The starting design was a 119-residue nanobody modelled against a helical face of its target, a Ferrovum protein containing a histidine kinase dimerisation/phosphoacceptor domain.

Target sequence: MMPESQLTSSLDHELRTPLAAIQGFVALLQEGGGSASEEREYLLLIARSAQRLQTLLDQHRVFLRQIRTEVD

Starting nanobody: EVQLVESGGGLVQPGGSLRLSCAASGFDFDYEDMSWVRQAPGKGLEWVATIYSDDGATDYVDSVKGRFTISRDNAKKSLYLQMNSLRAEDTAVYYCAKFGPAVLKSGYRGQGTLVTVSS

The two are predicted to dock like this:
Amino acid sequence: MMPESQLTSSLDHELRTPLAAIQGFVALLQEGGGSASEEREYLLLIARSAQRLQTLLDQHRVFLRQIRTEVD
Amino acid sequence: EVQLVESGGGLVQPGGSLRLSCAASGFDFDYEDMSWVRQAPGKGLEWVATIYSDDGATDYVDSVKGRFTISRDNAKKSLYLQMNSLRAEDTAVYYCAKFGPAVLKSGYRGQGTLVTVSS
Repeated sequence: MMPESQLTSSLDHELRTPLAAIQGFVALLQEGGGSASEEREYLLLIARSAQRLQTLLDQHRVFLRQIRTEVD
Repeated sequence: EVQLVESGGGLVQPGGSLRLSCAASGFDFDYEDMSWVRQAPGKGLEWVATIYSDDGATDYVDSVKGRFTISRDNAKKSLYLQMNSLRAEDTAVYYCAKFGPAVLKSGYRGQGTLVTVSS
């Protein structure tokens, strides 16, 4: 039996976007050259993206528990 | 090969408008977060806006909020930036870029289109 590639792709897509956002704003901070207000703004956007990732992970944890309960 | 080709730049007066376009090829555009970055003369690259592939959400640097609108057309593999109420400080070369850990690397952005805002 092969893994459900469509389900894996959908979960991967949902989790990948906030991670990529965090990495992109970190990359902007690492390049430097921005004003203090620009750097503060990037930090706020990182924080928001981390919260979005946490929310998605929490939603998927609930989904995964439901699958395991039905298998048992 | 990844290709990003920007167009639509030009000379415009303060308060004017321009619409930038970016044609993308060589990667799965529909699943990539996309951004505009700009470089003013003698300055470093500045992030301007991002549009996320997941839900079409957008982020803007504060200095352009309410004036600029990022959008995408996945069927045409194209990214756009509508720039309204342009100011002299918006003068820069504008680059279309993939957004992510390599956002400022040259392999992940186009060659740029010059926008000059001057009286």

All three of the binder's variable loops took part. Tyr31 in CDR1 rested on target His13, Tyr52 in CDR2 lay against target Thr17 and Ala21, and Phe99 in CDR3 covered target Ala21, Gly24 and Phe25. From the framework, Trp47 met a hydrophobic patch formed by the target's Phe25, Leu28, Tyr42 and Leu45. Every structure and binding effect described here was computed rather than measured.

## Candidate 1: Pro101Ser

What Pro101Ser did to predicted binding was weaken it sharply. The CDR3 proline had rested against target Gln23, and with serine the binder could not be placed reliably. Proline restricts the backbone, so the loop may have lost a useful shape.

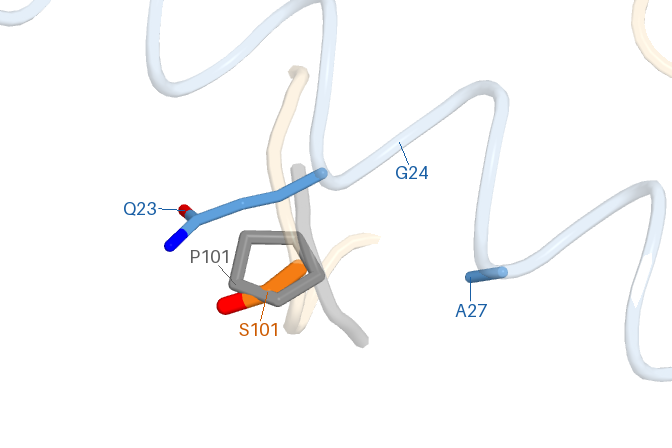
Pro101Ser, with the old side chain in gray, the new one in orange, and target Gln23, Gly24 and Ala27 in blue. These views use one predicted model apiece and draw its polar contacts as dashes; only those that persist from model to model count as bonds in the text.

## Candidate 2: Phe99Tyr

Phe99Tyr was expected to bind far more weakly than the starting design. Phenylalanine had covered target Ala21, Gly24 and Phe25, while tyrosine gave no dependable pose. It adds only a hydroxyl, which suggests that this apolar surface had little room for an extra polar group.

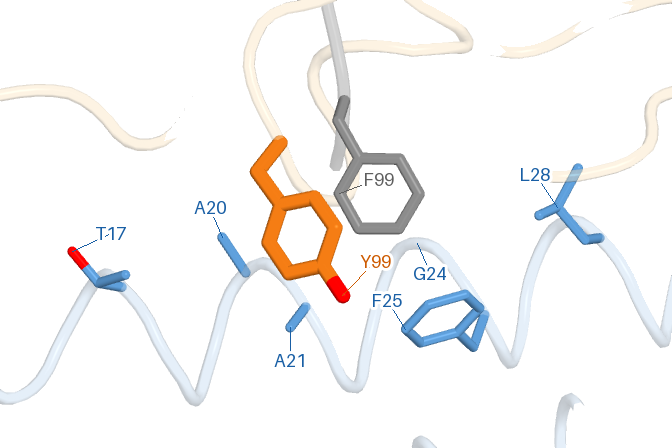
Phe99Tyr beside target Ala21, Gly24 and Phe25.

## Candidate 3: Tyr52Ile and Asp54Leu

For the variant carrying Tyr52Ile and Asp54Leu, modelled binding was weaker than the starting design's. Both original CDR2 residues had touched target Thr17, and the tyrosine also reached Ala21. The new pose was uncertain, and the loss could not be assigned to either mutation.

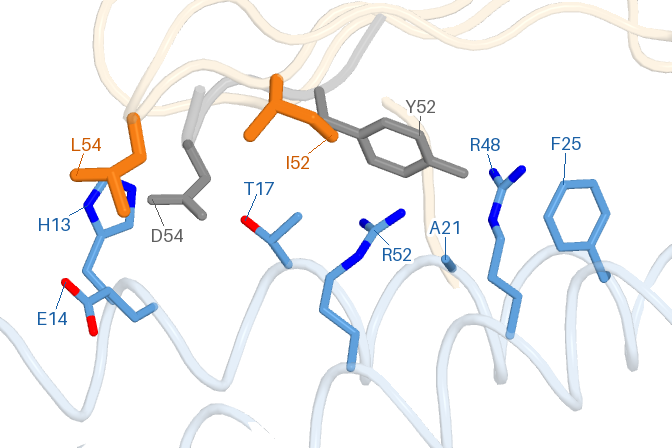
Tyr52Ile and Asp54Leu near target Thr17, Ala21 and Arg48.

## Candidate 4: Phe99Ser

With Phe99Ser, computed binding dropped steeply, and no trustworthy pose emerged. Serine is small and polar, so it probably could not replace the ring's broad contact with target Ala21, Gly24 and Phe25.

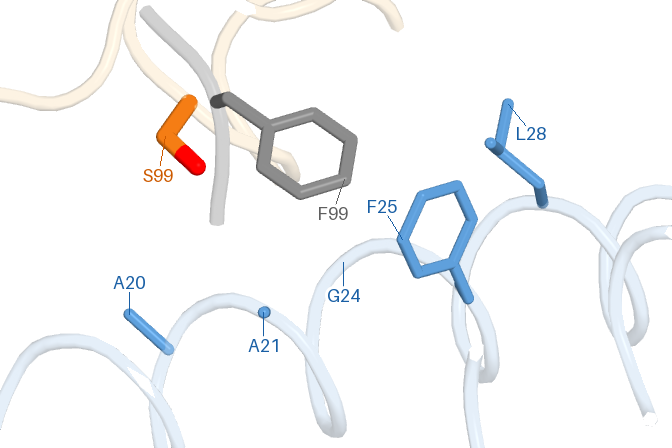
Phe99Ser laid onto the earlier design's pose, with target Ala21, Gly24 and Phe25.

## Candidate 5: Tyr52Gln

The predicted effect of Tyr52Gln was to weaken binding. Tyrosine had leaned on target Thr17 and Ala21, but where glutamine would sit was unclear. Glutamine can still form hydrogen bonds, though its flexible chain may have been a poor substitute for tyrosine's particular shape.

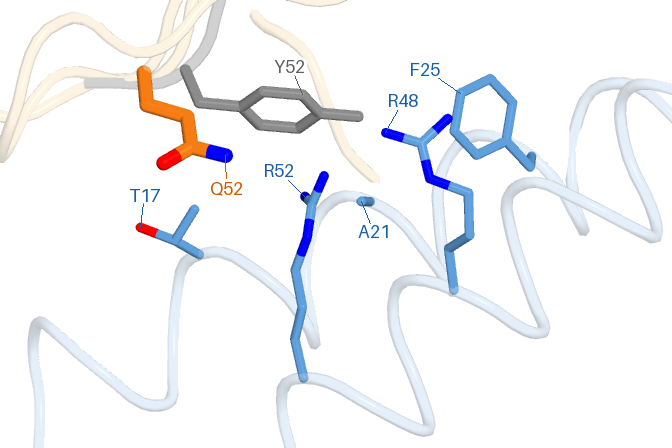
Tyr52Gln near target Thr17, Ala21 and Arg48.

## Candidate 6: Asp55Lys and Phe99Gln

Together, Asp55Lys and Phe99Gln were expected to weaken binding greatly. Binder Asp55 had formed a salt bridge with target Arg52, which lysine's positive charge could not preserve, and glutamine put a polar amide in place of the ring beside target Phe25. Either could have hurt, and there was no reliable pose to inspect.

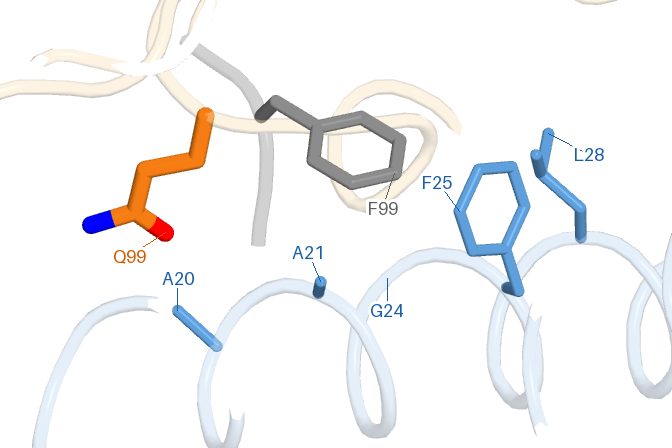
Phe99Gln laid onto the earlier design's pose, with target Ala21, Gly24 and Phe25.

## Candidate 7: Phe99Arg

The Phe99Arg variant's computed binding was far weaker than the starting design's, and its placement was unresolved. Target Ala21, Gly24 and Phe25, the old ring's partners, offer no negative charge, so burying arginine there would probably be costly.

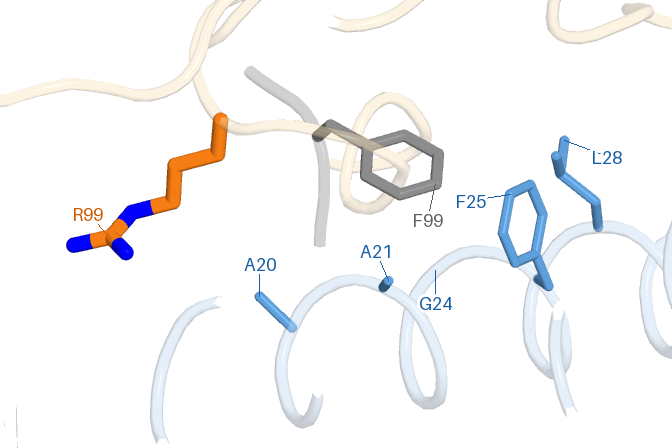
Phe99Arg beside target Ala21, Gly24, Phe25 and Leu28.

## Candidate 8: Phe99Gly

Given Phe99Gly, predicted binding fell a long way, again without a convincing pose. Removing the side chain presumably left the surface around target Gly24 uncovered, and may also have loosened CDR3. The starting nanobody remained the best design so far.

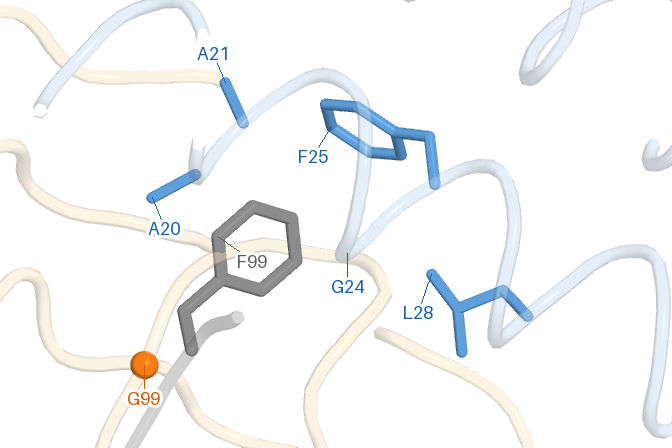
Phe99Gly laid onto the earlier design's pose, with target Ala21, Gly24 and Phe25.

## Candidate 9: Asp33Val and Ser53Pro

What Asp33Val and Ser53Pro did to modelled binding was strengthen it. Binder Asp33 had only grazed target Thr17 and Ala20, whereas valine packed against both. Binder Ser53 had brushed Thr17, whereas proline rested on it and on target His13. Elsewhere, binder Tyr52 gained a hydrogen bond to target Arg48, and target Leu28 traded its contact with binder Val103 for one with Phe99.

Compact apolar side chains plausibly suited the methyl groups of threonine and alanine, though neither mutation was tested alone. Both were carried forward.

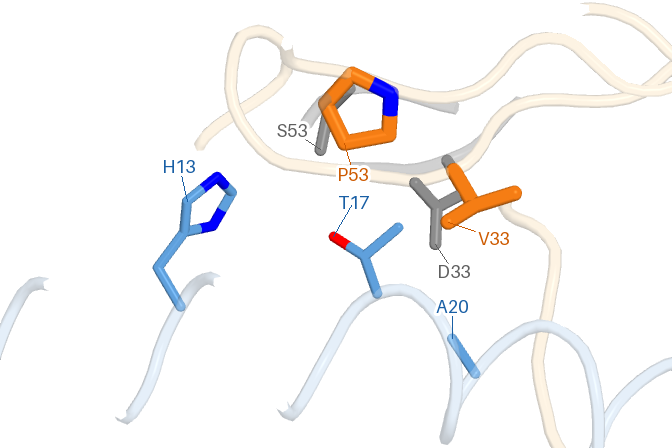
Asp33Val and Ser53Pro with target His13, Thr17 and Ala20.

## Candidate 10: Ser106Leu

Ser106Leu was expected to strengthen binding, and it was kept. The CDR3 serine had made no consistent contact, while leucine reached target Ala27 and Leu28. In the framework, binder Leu45 met target Glu31, and Trp47 gained a backbone hydrogen bond to target Tyr42. Meanwhile binder Phe99 lost contact with target Ala21 and Leu28, and Pro101 with target Gln23. A larger hydrophobic residue may therefore have helped by changing how the binder sat, beyond any packing of its own.

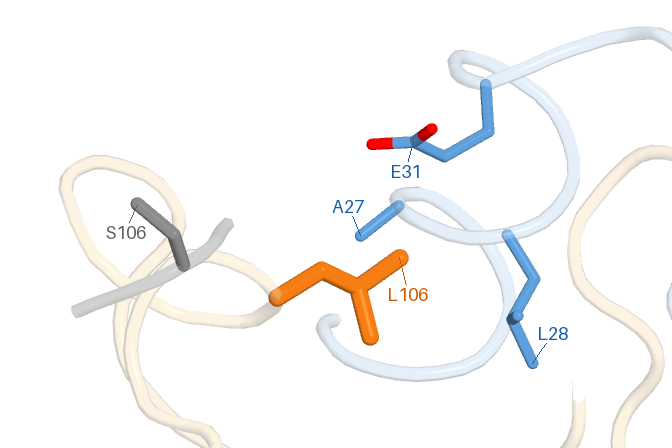
Ser106Leu with target Ala27, Leu28 and Glu31, the old binder laid onto the new pose.

## Candidate 11: Val33Ile and Phe99Leu

The variant with Val33Ile and Phe99Leu had weaker predicted binding than the best design so far. Both residues kept their partners and added target Ala21. Binder Asp62 and Pro101 regained contact with target Glu41 and Gln23, respectively, while binder Leu45 lost target Glu31 and Leu106 lost target Ala27. Leucine may have matched the helix less well than a flat ring, but the contacts did not clearly explain the result or single out either mutation.

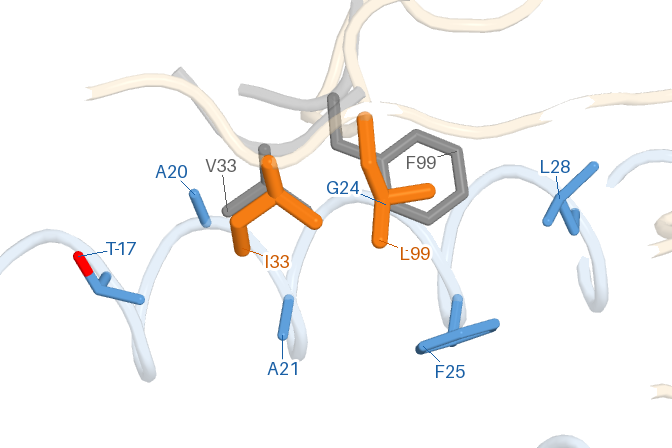
Val33Ile and Phe99Leu with target Thr17, Ala20, Ala21, Gly24 and Phe25.

## Candidate 12: Lys105Pro

With Lys105Pro, computed binding stayed about level. The CDR3 lysine had lain against target Ala27, and proline touched target Glu31 instead. This looked like an even trade, and the lysine was retained.

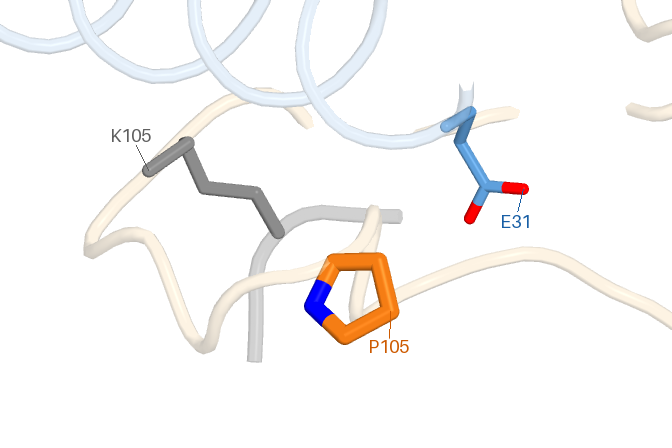
Lys105Pro with target Glu31, the old binder laid onto the new pose.

## Candidate 13: Gly100Glu and Pro101His

The modelled effect of Gly100Glu with Pro101His was a large loss of binding. Glutamate skimmed target Ala20 and Gln23 as glycine had, and histidine lost proline's faint contact with Gln23. Binder Phe99 regained target Leu28, while Leu106 left target Ala27. These modest shifts hardly explained the loss. Replacing a glycine and a proline may have disturbed the CDR3 backbone.

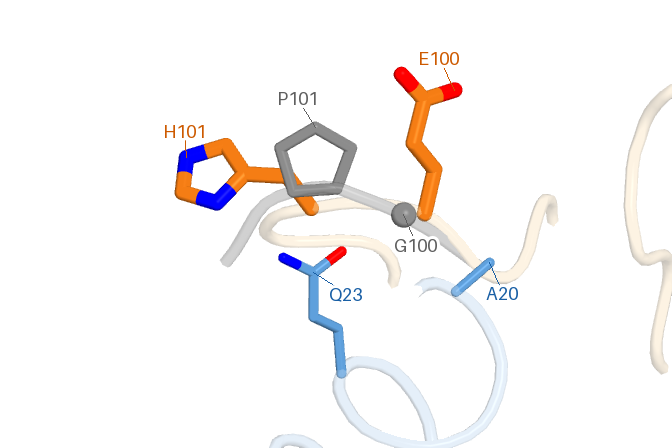
Gly100Glu and Pro101His near target Ala20 and Gln23.

## Candidate 14: Tyr52Trp

Tyr52Trp was predicted to weaken binding severely. Tryptophan settled against target Ala21 but gave up tyrosine's hydrogen bond to target Arg48. Binder Val33 also lost target Ala20, and Leu106 lost target Ala27. Being aromatic was apparently not enough: the missing hydroxyl and the bulkier ring could both have mattered.

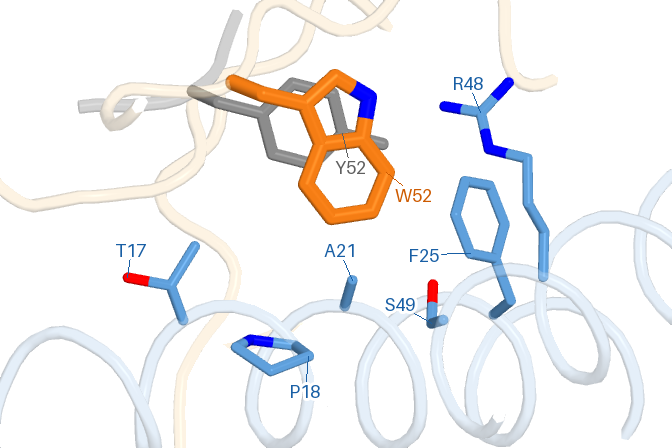
Tyr52Trp among target Thr17, Ala21, Phe25 and Arg48.

## Candidate 15: Tyr31Thr and Gly100Asn

For the Tyr31Thr and Gly100Asn variant, computed binding was far below that of the best design so far. Threonine kept tyrosine's contact with target His13. Asparagine brushed only target Gln23, where glycine had also brushed Ala20, and binder Glu46 came against the similarly charged target Glu38. Losing the ring or the glycine might have been responsible, but the contacts left the cause open.

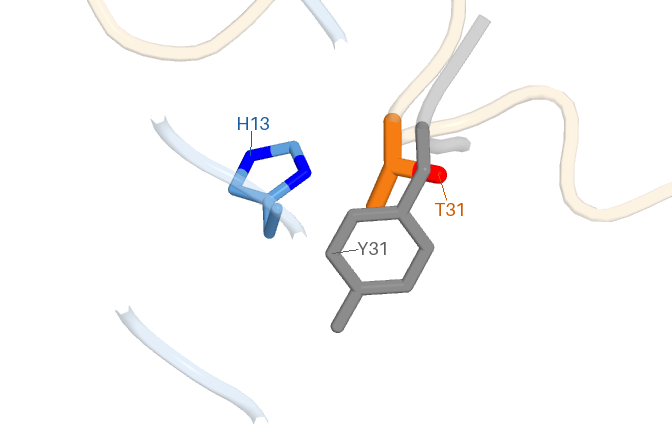
Tyr31Thr beside target His13.

## Candidate 16: Gly100Tyr

Given Gly100Tyr, predicted binding dropped sharply. Yet tyrosine pressed against target Ala20 and Gln23, which glycine had scarcely reached. Binder Tyr52 also gained target Thr17, though Leu106 lost target Ala27. Because this mutation came alone, it pointed to the glycine itself, perhaps needed for a backbone turn or a close approach that a side chain would hinder.

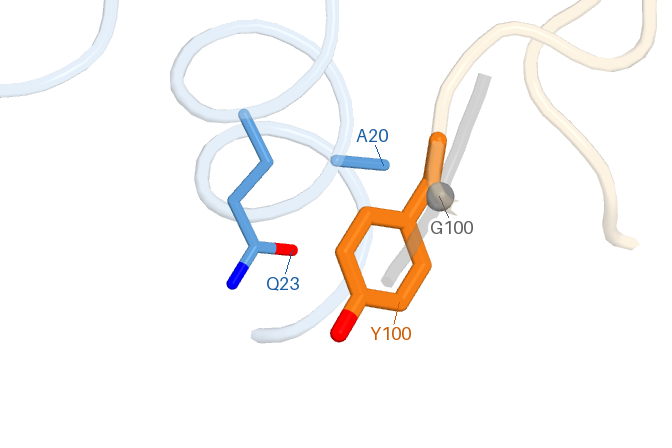
Gly100Tyr beside target Ala20 and Gln23.

## Candidate 17: Leu106Phe

What Leu106Phe did to computed binding was leave it roughly as it was, so leucine stayed. Leucine had touched target Ala27 and Leu28, while phenylalanine found no lasting partner. Those particular contacts thus seemed dispensable, and hydrophobic bulk here may have mattered more for arranging the loop.

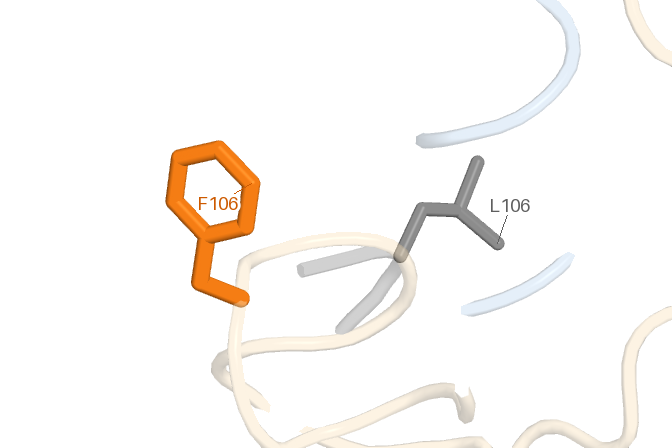
Leu106Phe, the old binder laid onto the new pose, with no target residue near enough to draw.

## Candidate 18: Leu104Tyr

Leu104Tyr was expected to strengthen binding, and it was adopted. By this stage the CDR3 leucine no longer held a steady contact, and tyrosine only grazed target Gln30 and Glu31. Binder Leu45 and Phe99, however, both gained contact with target Leu28. Tyrosine may have suited that polar edge better, or helped indirectly by letting the hydrophobic centre close up.

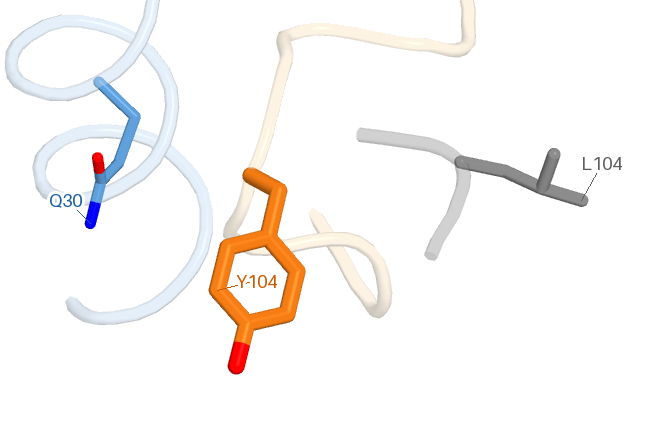
Leu104Tyr with target Gln30, the old binder laid onto the new pose.

## What the predictions favored

The best design overall carried Asp33Val, Ser53Pro, Leu104Tyr and Ser106Leu. Its interface was modelled with confidence, and its predicted binding was far stronger than the starting design's.

Final nanobody: EVQLVESGGGLVQPGGSLRLSCAASGFDFDYEVMSWVRQAPGKGLEWVATIYPDDGATDYVDSVKGRFTISRDNAKKSLYLQMNSLRAEDTAVYYCAKFGPAVYKLGYRGQGTLVTVSS

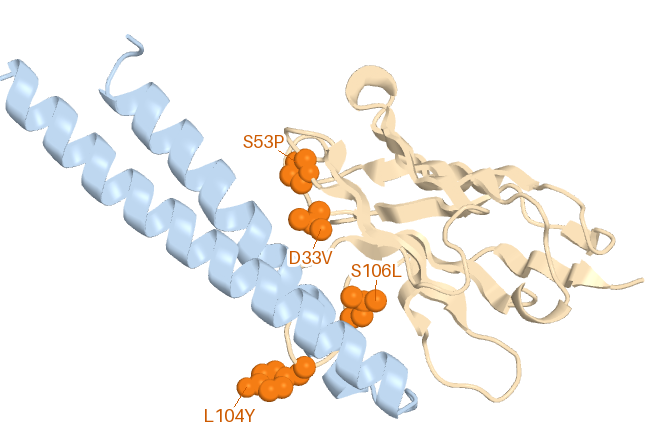
The whole final complex, with the target in pale blue, the binder in pale orange and the side chains changed from the start as orange spheres.

The predictions favored an aromatic centre over target Gly24, Phe25 and Leu28. Binder Phe99 covered that patch, and every candidate replacing it fared worse, drastically so with polar or charged residues or glycine. Binder Trp47 and Leu45 extended the hydrophobic contact, and Asp59 formed a salt bridge with target Arg48, although none of these three was tested by mutation.

Around target Thr17 and Ala20, the preference was for compact apolar residues, with binder Val33 and Pro53 succeeding as a pair. Binder position 52 did best as tyrosine, which could both lie against Thr17 and hydrogen-bond to Arg48. In CDR3, the models favored tyrosine at 104 and a large hydrophobic residue at 106, and accepted lysine or proline at 105.

The changes to avoid, on these predictions, were replacing binder Phe99 or Tyr52 and disturbing Gly100 or Pro101, which probably shaped the loop. Extra contact with the target did not make up for losing that glycine.